Nanobody mutations against a fatty acid-binding protein-like target

The surface the binder covers on this fatty acid-binding protein-like target from Psoroptidia includes a helical stretch rich in alanine, methionine and leucine, along with a nearby loop carrying proline and isoleucine. Lysines lie among these nonpolar residues. The binder is a nanobody (VHH) of 114 residues.

Target sequence: MAQVIPNDERFFGKFKLISSDNFDAFLKEIGVGFMQRKAANLASPDLELIKEEDGWTTIKVKTPIKNVVNRFKLGEFFQETRVDGKVCKSKVTFEPPNKFIQMQWDDNLEIKYVREFVDNKINVTSTCNGVECLRVYERADK

Starting nanobody: QVQLVETGGGLVQPGGSLRLSCTASGFTVIDYVMTWYRQAPGKQRELVAVIAARTDRTNYTDSVRGRFTISRDNTKNMVYLQMNSLKPEDTAVYYCNVFGSDSWGQGTQVTVSS

A model of the two together, with the target as the first chain:
Amino acid sequence: MAQVIPNDERFFGKFKLISSDNFDAFLKEIGVGFMQRKAANLASPDLELIKEEDGWTTIKVKTPIKNVVNRFKLGEFFQETRVDGKVCKSKVTFEPPNKFIQMQWDDNLEIKYVREFVDNKINVTSTCNGVECLRVYERADK
Amino acid sequence: QVQLVETGGGLVQPGGSLRLSCTASGFTVIDYVMTWYRQAPGKQRELVAVIAARTDRTNYTDSVRGRFTISRDNTKNMVYLQMNSLKPEDTAVYYCNVFGSDSWGQGTQVTVSS
């Protein structure tokens, strides 16, 4: 079934990371190396979510050198590169009224990200092999 | 406009010291996780030191911990790597970067030999 992201302003805009719980353990479980985990735990990335007119969604991670940009349609596989350089296959589906479920595969791992939009925040629950991480983003463009 | 330029490399004897500098333009280094990587001939680039955005929290790979110190000077918009007690295995091209970037400068060569 083809999915279209609801035309709802709460799912788009700019967001800043405001909390992170158990992220190191999650990164270790998915195989991210020691130094990359240390760098990632120190980062506070900004996200920008953009609805494109042709059913595409764009996620931008802003860096001063180069923006990391991923585009996808709900229900369709796409390829993305993790911060440790590993190329992964992903698919995002929408669970009404407010959740986006991303499944991600690399080699033998199945990784799940649940992005729940509540008020001005995104609660991101990341899970692999029973190891769970919660990262919360807050809207920064109102 | 965004640019990172590494300097300070050279030839040094084992046990010696060098201080590498990274000059940033087009962005402010305090706002980002800044890194030093190194790449020995025939090997993959490895992350050896990191410094947090907005704080002085740092981390190092085990092979350099206690010998290398990453720091920054926010008034000059520069990042440094102080390298002490250098060993032949530290021989590499050293690069500074913003964590998450896949764009690399020329780096600066460090050679440790007797």

Numbering runs sequentially along each chain, with no antibody scheme. Every structure here is computed, and every gain, loss or tie is an estimate rather than a measurement. Each round is compared with the parent, meaning the best design so far.

Round 1 makes p.Tyr32Trp in CDR1 and p.Asp102Arg in CDR3. Tyr32 rests on target Pro64, while Asp102 has no lasting contact. For this variant, the predicted affinity holds about steady. Trp32 spreads over target Lys62, Thr63 and Pro64, and Arg102 reaches target Thr81, but binder Val33 leaves target Ala39. The added contact brings no clear net benefit, and the starting design remains the parent.

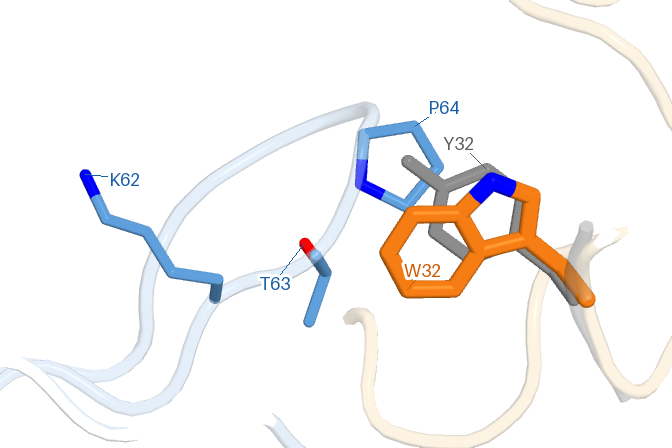
The p.Tyr32Trp site with target Lys62, Thr63 and Pro64, showing the old side chain in gray, the new one in orange and target residues in blue. Dashes in these pictures mark polar contacts in a single prediction; the text follows the consensus of the predictions, so the two can differ.

Round 2 makes p.Thr55Gly and p.Asn59Phe in CDR2. Thr55 holds no steady contact, and Asn59 lies against target Lys38. With both tried, binding rises in the model. Phe59 covers target Met35, Lys38 and Leu42, while Gly55 stays clear. Binder Leu4 and Ser103 pick up target Ile65 and Lys66 respectively, and binder Arg57 leaves target Leu42. A nonpolar ring plausibly suits this greasy helix face, though neither mutation is tested alone. Both carry forward.

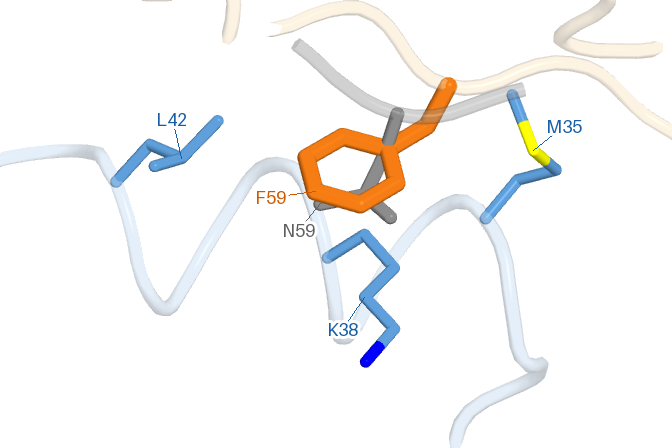
The p.Asn59Phe site with target Met35, Lys38 and Leu42.

Round 3 makes p.Val50Tyr and p.Ala52Val in CDR2, where the old residues sit on target Ala39 and Leu42 respectively. Incorporating them is predicted to reduce affinity sharply. No reliable bound arrangement emerges, so new contacts cannot be read. Both side chains grow where the binder already meets the helix, making crowding a reasonable guess. The parent stays.

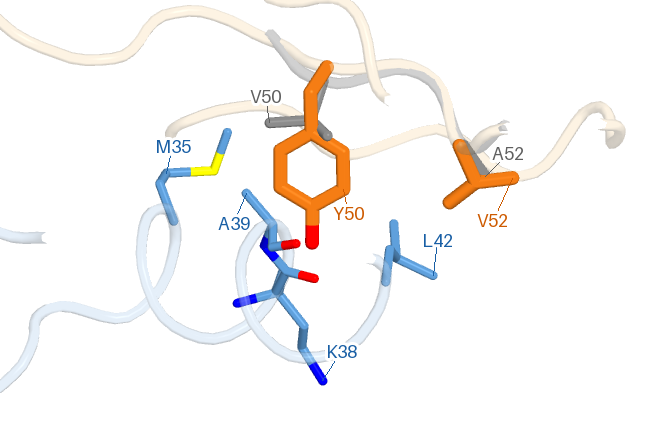
The p.Val50Tyr and p.Ala52Val variant laid onto the parent's pose, with target Met35, Lys38, Ala39 and Leu42.

Round 4 combines p.Tyr32Gln with the CDR3 mutations p.Val98Leu, p.Phe99Tyr and p.Ser101Asn. On the target, Tyr32 meets Pro64, Val98 meets Pro64 and Ile65, Phe99 covers Ala39, Ala40 and Val83, and Ser101 grazes Thr63 and Ile65. Were the binder to take on all four, the expected result would be a large loss of binding. The complex is too uncertain to interpret. Removing a ring and reshaping its neighbor may spoil the fit around target Pro64, but the cause cannot be singled out. None is kept.

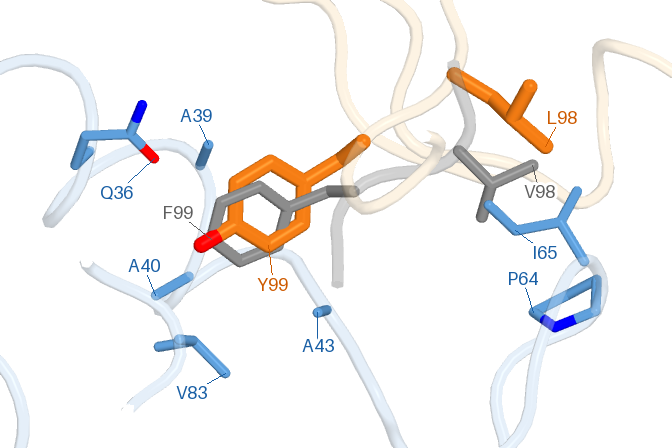
The p.Phe99Tyr and p.Val98Leu sites with target Gln36, Ala39, Ala40, Ala43, Pro64, Ile65 and Val83.

Round 5 makes p.Phe27Met in CDR1 and p.Phe99Val in CDR3. Phe27 leans on target Pro64, and Phe99 on target Ala39, Ala40 and Val83. The resulting binder is modelled as far looser than the parent, with no dependable placement. Both replacements are nonpolar, which suggests that greasiness alone cannot stand in for the shape and reach of the rings. The parent is unchanged.

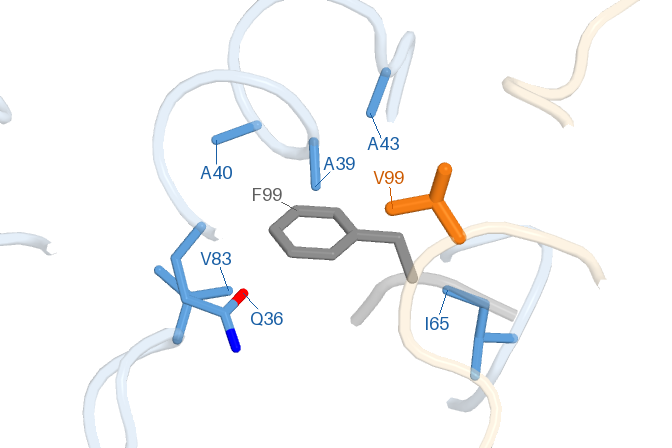
The p.Phe99Val site with target Gln36, Ala39, Ala40, Ala43, Ile65 and Val83.

Round 6 makes p.Tyr32Asn and p.Val98Ile. Both old residues touch target Pro64, and Val98 also touches Ile65. With this pair, the binder is expected to bind much less tightly. Its position on the target is unresolved. As in round 4, a polar amide replaces the ring at 32 while 98 grows, so either change, or both, could be disturbing the fit to the loop. Both are dropped.

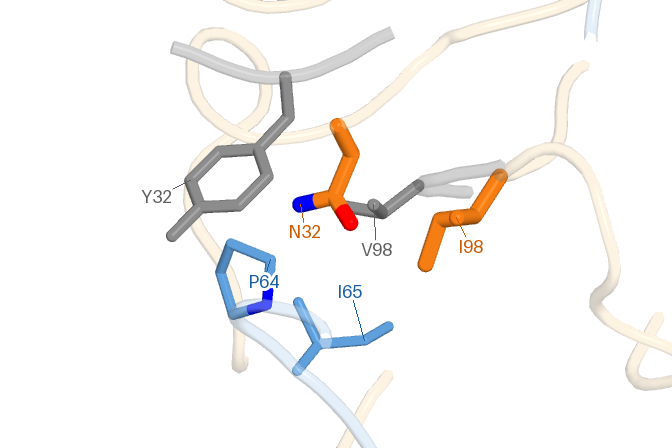
The p.Val98Ile and p.Tyr32Asn sites with target Pro64 and Ile65.

Round 7 makes p.Phe99Asn and p.Gly100Phe, shifting the CDR3 ring along by one place. Phe99 covers target Ala39, Ala40 and Val83, while Gly100 only brushes target Thr63 and Val68. For this variant, computed affinity declines steeply, and no trustworthy complex forms. Asparagine is probably a poor partner for the nonpolar patch, and a ring next door may be unable to replace the lost one. The parent stands.

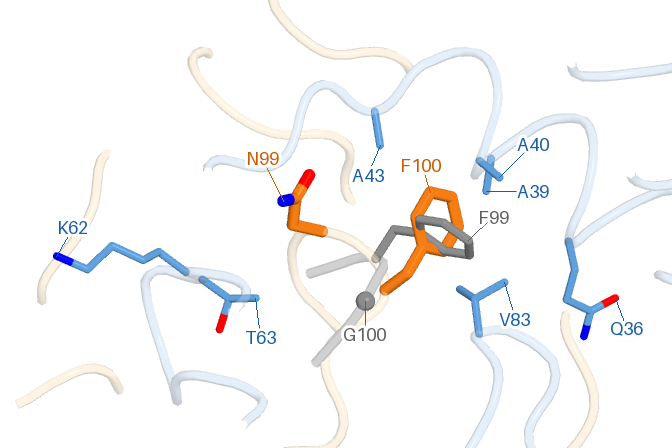
The p.Phe99Asn and p.Gly100Phe variant laid onto the parent's pose, with target Gln36, Ala39, Ala40, Ala43, Lys62, Thr63 and Val83.

Round 8 combines p.Tyr32Glu, p.Phe59Met, p.Gly100Glu and p.Asp102Gln. Tyr32 sits on target Pro64, and Phe59 on target Met35, Lys38 and Leu42. Gly100 skims target Thr63 and Val68, and Asp102 skims target Lys66. With these tried together, binding drops heavily in the model, leaving no credible pose. Burying glutamates against largely nonpolar surface would cost them their water, which is one possible explanation. All four are discarded.

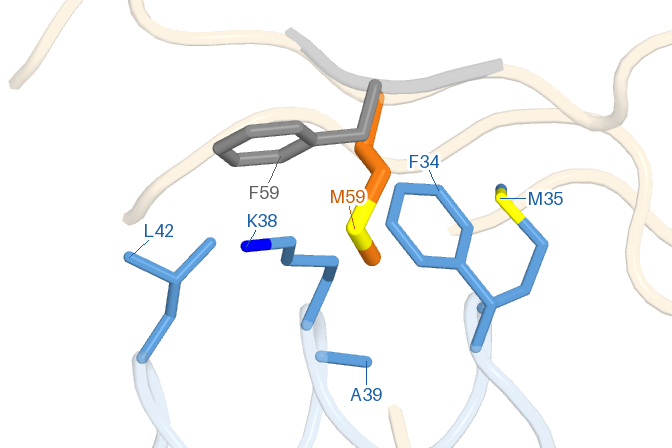
The p.Phe59Met site in the variant laid onto the parent's pose, with target Phe34, Met35, Lys38, Ala39 and Leu42.

Round 9 makes p.Tyr32Trp and p.Phe59Pro. Tyr32 contacts target Pro64, and Phe59 contacts target Met35, Lys38 and Leu42. Incorporating the pair is predicted to boost affinity. Trp32 extends to target Lys62 and Thr63, while Pro59 keeps Lys38 and Leu42 but gives up Met35. Binder Arg57 regains target Leu42, and binder Val33 and Ser103 lose target Ala39 and Lys66. Position 59 evidently needs no aromatic ring, and a compact, rigid proline may leave room for Arg57. The pair shares the credit and enters the parent.

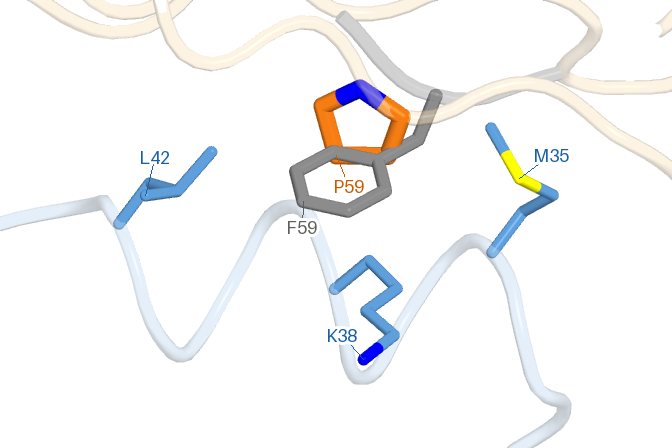
The p.Phe59Pro site with target Met35, Lys38 and Leu42.

Round 10 makes p.Phe27Trp and p.Ser101Arg. Phe27 rests on target Pro64, and Ser101 lightly touches target Ile65. Were the binder to adopt both, the predicted result would be a loss of binding. Trp27 still meets Pro64, and Arg101 now presses on Ile65, so the contacts do not explain the decline. Extra bulk, or positive charge near the target loop's lysines, may contribute. Neither is kept.

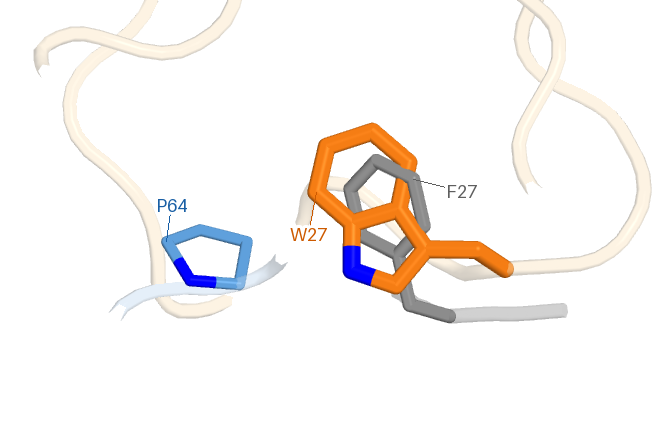
The p.Phe27Trp site with target Pro64.

Round 11 rewrites CDR3 with p.Val98Gly, p.Ser101Leu, p.Asp102Tyr and p.Ser103Gly. Val98 lies against target Pro64 and Ile65. Ser101 grazes target Ile65, Asp102 grazes Lys66, and Ser103 grazes both. This binder is computed to be much looser than the parent. Neither glycine holds a steady contact, while Leu101 and Tyr102 settle on target Lys66. Binder Phe27 shifts from target Pro64 to Ile65, Trp32 also reaches Ile65, and Val33 regains target Ala39. These additions seem unable to offset the missing valine and a more flexible loop. The parent is retained.

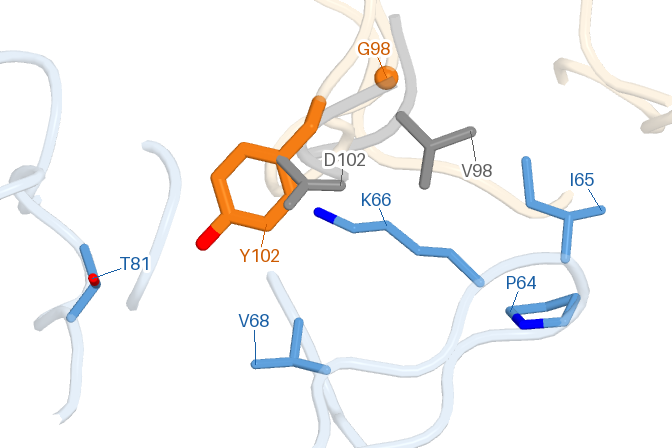
The p.Asp102Tyr and p.Val98Gly sites with target Pro64, Ile65, Lys66, Val68 and Thr81.

Round 12 makes p.Val98Asn and p.Ser101Tyr. Val98 contacts target Pro64 and Ile65, and Ser101 brushes Ile65. With these mutations, the binder is expected to bind far less tightly, and it finds no convincing position. Larger, smaller and polar replacements at 98 have now all accompanied heavy predicted losses. This suggests a close fit for valine, although other mutations are always present. The pair is set aside.

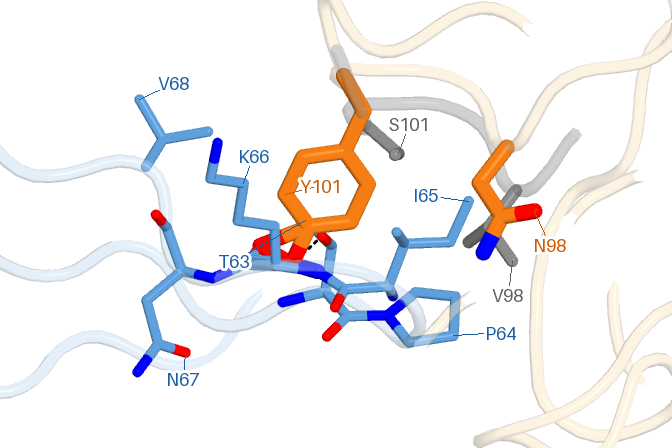
The p.Ser101Tyr and p.Val98Asn sites with target Thr63, Pro64, Ile65, Lys66, Asn67 and Val68.

Round 13 makes p.Trp32Tyr and p.Gly100Asn. Trp32 spans target Lys62, Thr63 and Pro64, and Gly100 skims target Thr63 and Val68. For this variant, modelled affinity holds roughly steady. Tyr32 keeps only Pro64, Asn100 lightly touches target Val61, Val68 and Val83, and binder Phe99 gains target Ala43. Together with round 1, this suggests that either ring serves at 32. Position 100 also appears to have room for a side chain. The parent keeps Trp32 and Gly100.

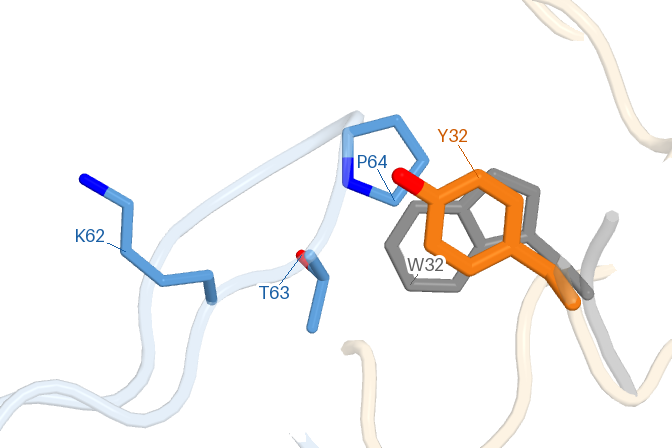
The p.Trp32Tyr site with target Lys62, Thr63 and Pro64.

Round 14 makes p.Phe99Tyr and p.Gly100Leu. Phe99 covers target Ala39, Ala40 and Val83, and Gly100 has only glancing contact with target Thr63 and Val68. With the two tried together, binding rises in the model. Tyr99 lies across target Ala39, Ala40 and Ala43, while Leu100 brushes target Pro45, Val61, Thr63, Val68 and Val83. Binder Tyr37 gains a hydrogen bond to target Gln36. Leucine plausibly fills a nonpolar space while tyrosine preserves the ring on the helix. Tyr99 also appeared in round 4, so that predicted loss probably reflected its companions. Both mutations carry forward.

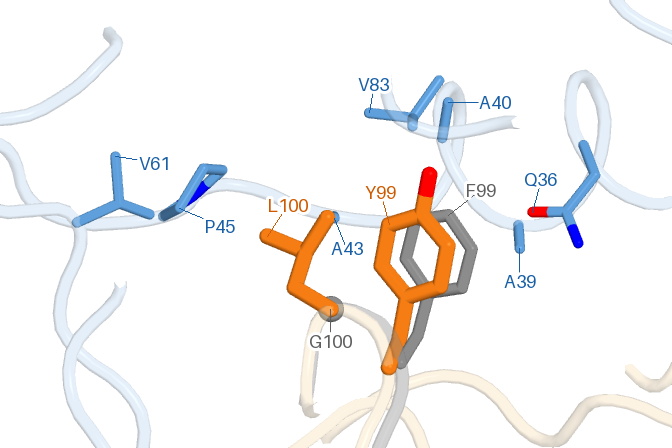
The p.Phe99Tyr and p.Gly100Leu sites with target Gln36, Ala39, Ala40, Ala43, Pro45, Val61 and Val83.

Round 15 makes p.Tyr99Leu and p.Ser101Asp. Tyr99 covers target Ala39, Ala40 and Ala43, and Ser101 now rests on target Ile65. Incorporating both is predicted to reduce affinity greatly, and the bound geometry becomes uncertain. Leucine may lack the flat face that suits the alanines, while aspartate would put charge against an isoleucine. The parent stays.

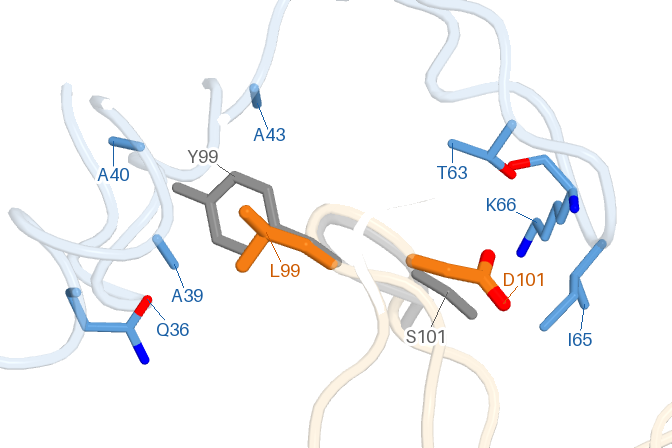
The p.Tyr99Leu and p.Ser101Asp variant laid onto the parent's pose, with target Gln36, Ala39, Ala40, Ala43, Thr63, Ile65 and Lys66.

Round 16 combines p.Val50Ile, p.Ala53Pro and p.Gly55Thr in CDR2 with p.Asp102Arg. Val50 touches target Ala39, Ala53 and Gly55 make no lasting contact, and Asp102 grazes target Lys66. Were the binder to take these on, the expected result would be an improvement in binding. Ile50 spans target Met35, Lys38 and Ala39, Pro53 brushes target Leu42, Arg102 reaches target Thr81, and the restored Thr55 stays clear. Binder Val33 regains target Ala39, while binder Val2 and Trp32 lose target Pro64 and Lys62 respectively. Isoleucine may fill space too tight for the tyrosine of round 3, and proline may steady CDR2, though no contribution is isolated. All four enter the parent.

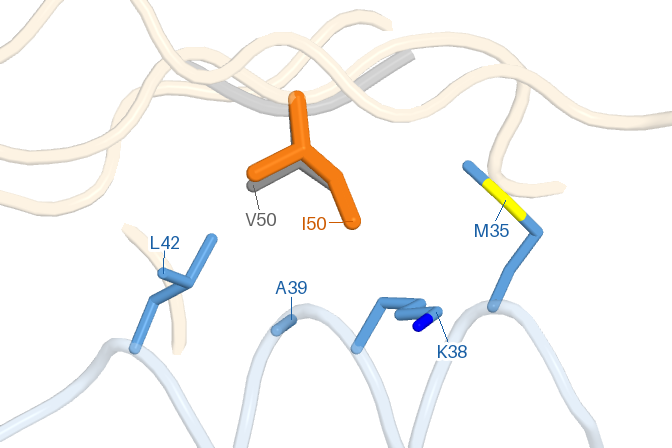
The p.Val50Ile site with target Met35, Lys38, Ala39 and Leu42.

Round 17 makes p.Ala52Met and p.Tyr99Phe. Ala52 sits on target Leu42, and Tyr99 on target Ala39, Ala40 and Ala43. The resulting binder is predicted to be far looser than the parent, with no reliable docking. Phenylalanine served at 99 in earlier parents, so suspicion falls mainly on crowding at 52, echoing round 3. Losing the hydroxyl could still matter in this newer setting. Neither is kept.

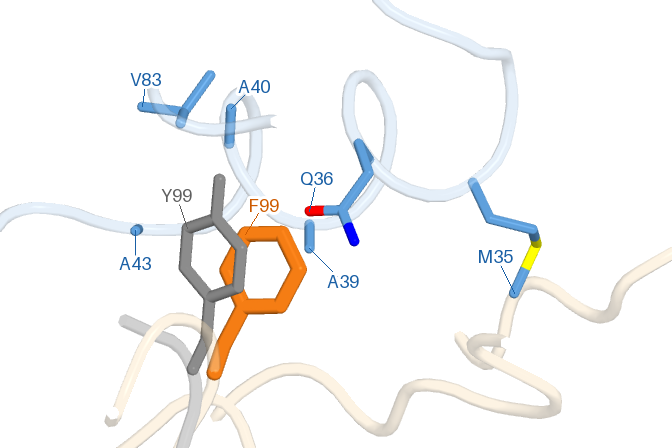
The p.Tyr99Phe site in the variant laid onto the parent's pose, with target Met35, Gln36, Ala39, Ala40, Ala43 and Val83.

The best design overall comes from round 16. It has a confidently modelled interface and is predicted to bind far better than the start. Its net mutations are p.Tyr32Trp, p.Val50Ile, p.Ala53Pro, p.Asn59Pro, p.Phe99Tyr, p.Gly100Leu and p.Asp102Arg.

Final nanobody: QVQLVETGGGLVQPGGSLRLSCTASGFTVIDWVMTWYRQAPGKQRELVAIIAPRTDRTPYTDSVRGRFTISRDNTKNMVYLQMNSLKPEDTAVYYCNVYLSRSWGQGTQVTVSS

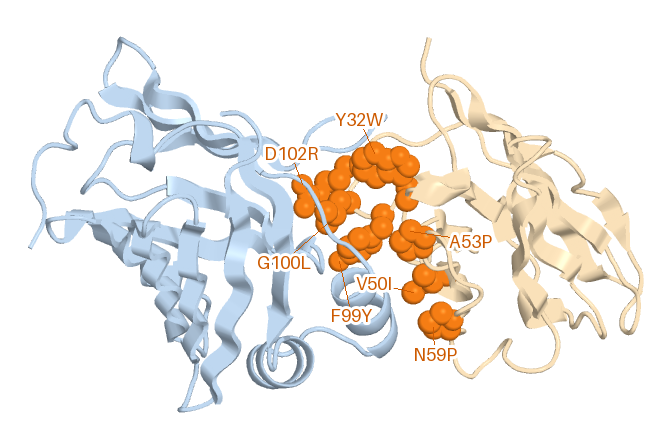
The whole final complex, with the target in pale blue, the binder in pale orange and side chains that differ from the start as orange spheres.

The predictions favor closely fitted nonpolar contact on both the target's helix and its loop. On the helix, they favor an aromatic ring at binder 99 over target Ala39, Ala40 and Ala43, with Leu100 beside it reaching target Pro45 and Val83. The face formed by target Met35, Lys38, Ala39 and Leu42 suits a modest branched residue at binder 50, alanine at 52 and proline at 59, supported by binder Val33, Leu47, Arg57 and Thr61. Around target Pro64 and Ile65, they favor binder Phe27, tryptophan or tyrosine at 32, valine at 98 and a small serine at 101.

The predictions disfavor removing the rings at 27, 32 or 99, replacing Val98, enlarging Ala52, placing a bulky ring at 50, or putting bulk or charge at 101. Added contact alone is no guarantee of a predicted gain. Every round changes several residues together, so these preferences are inferences from combinations.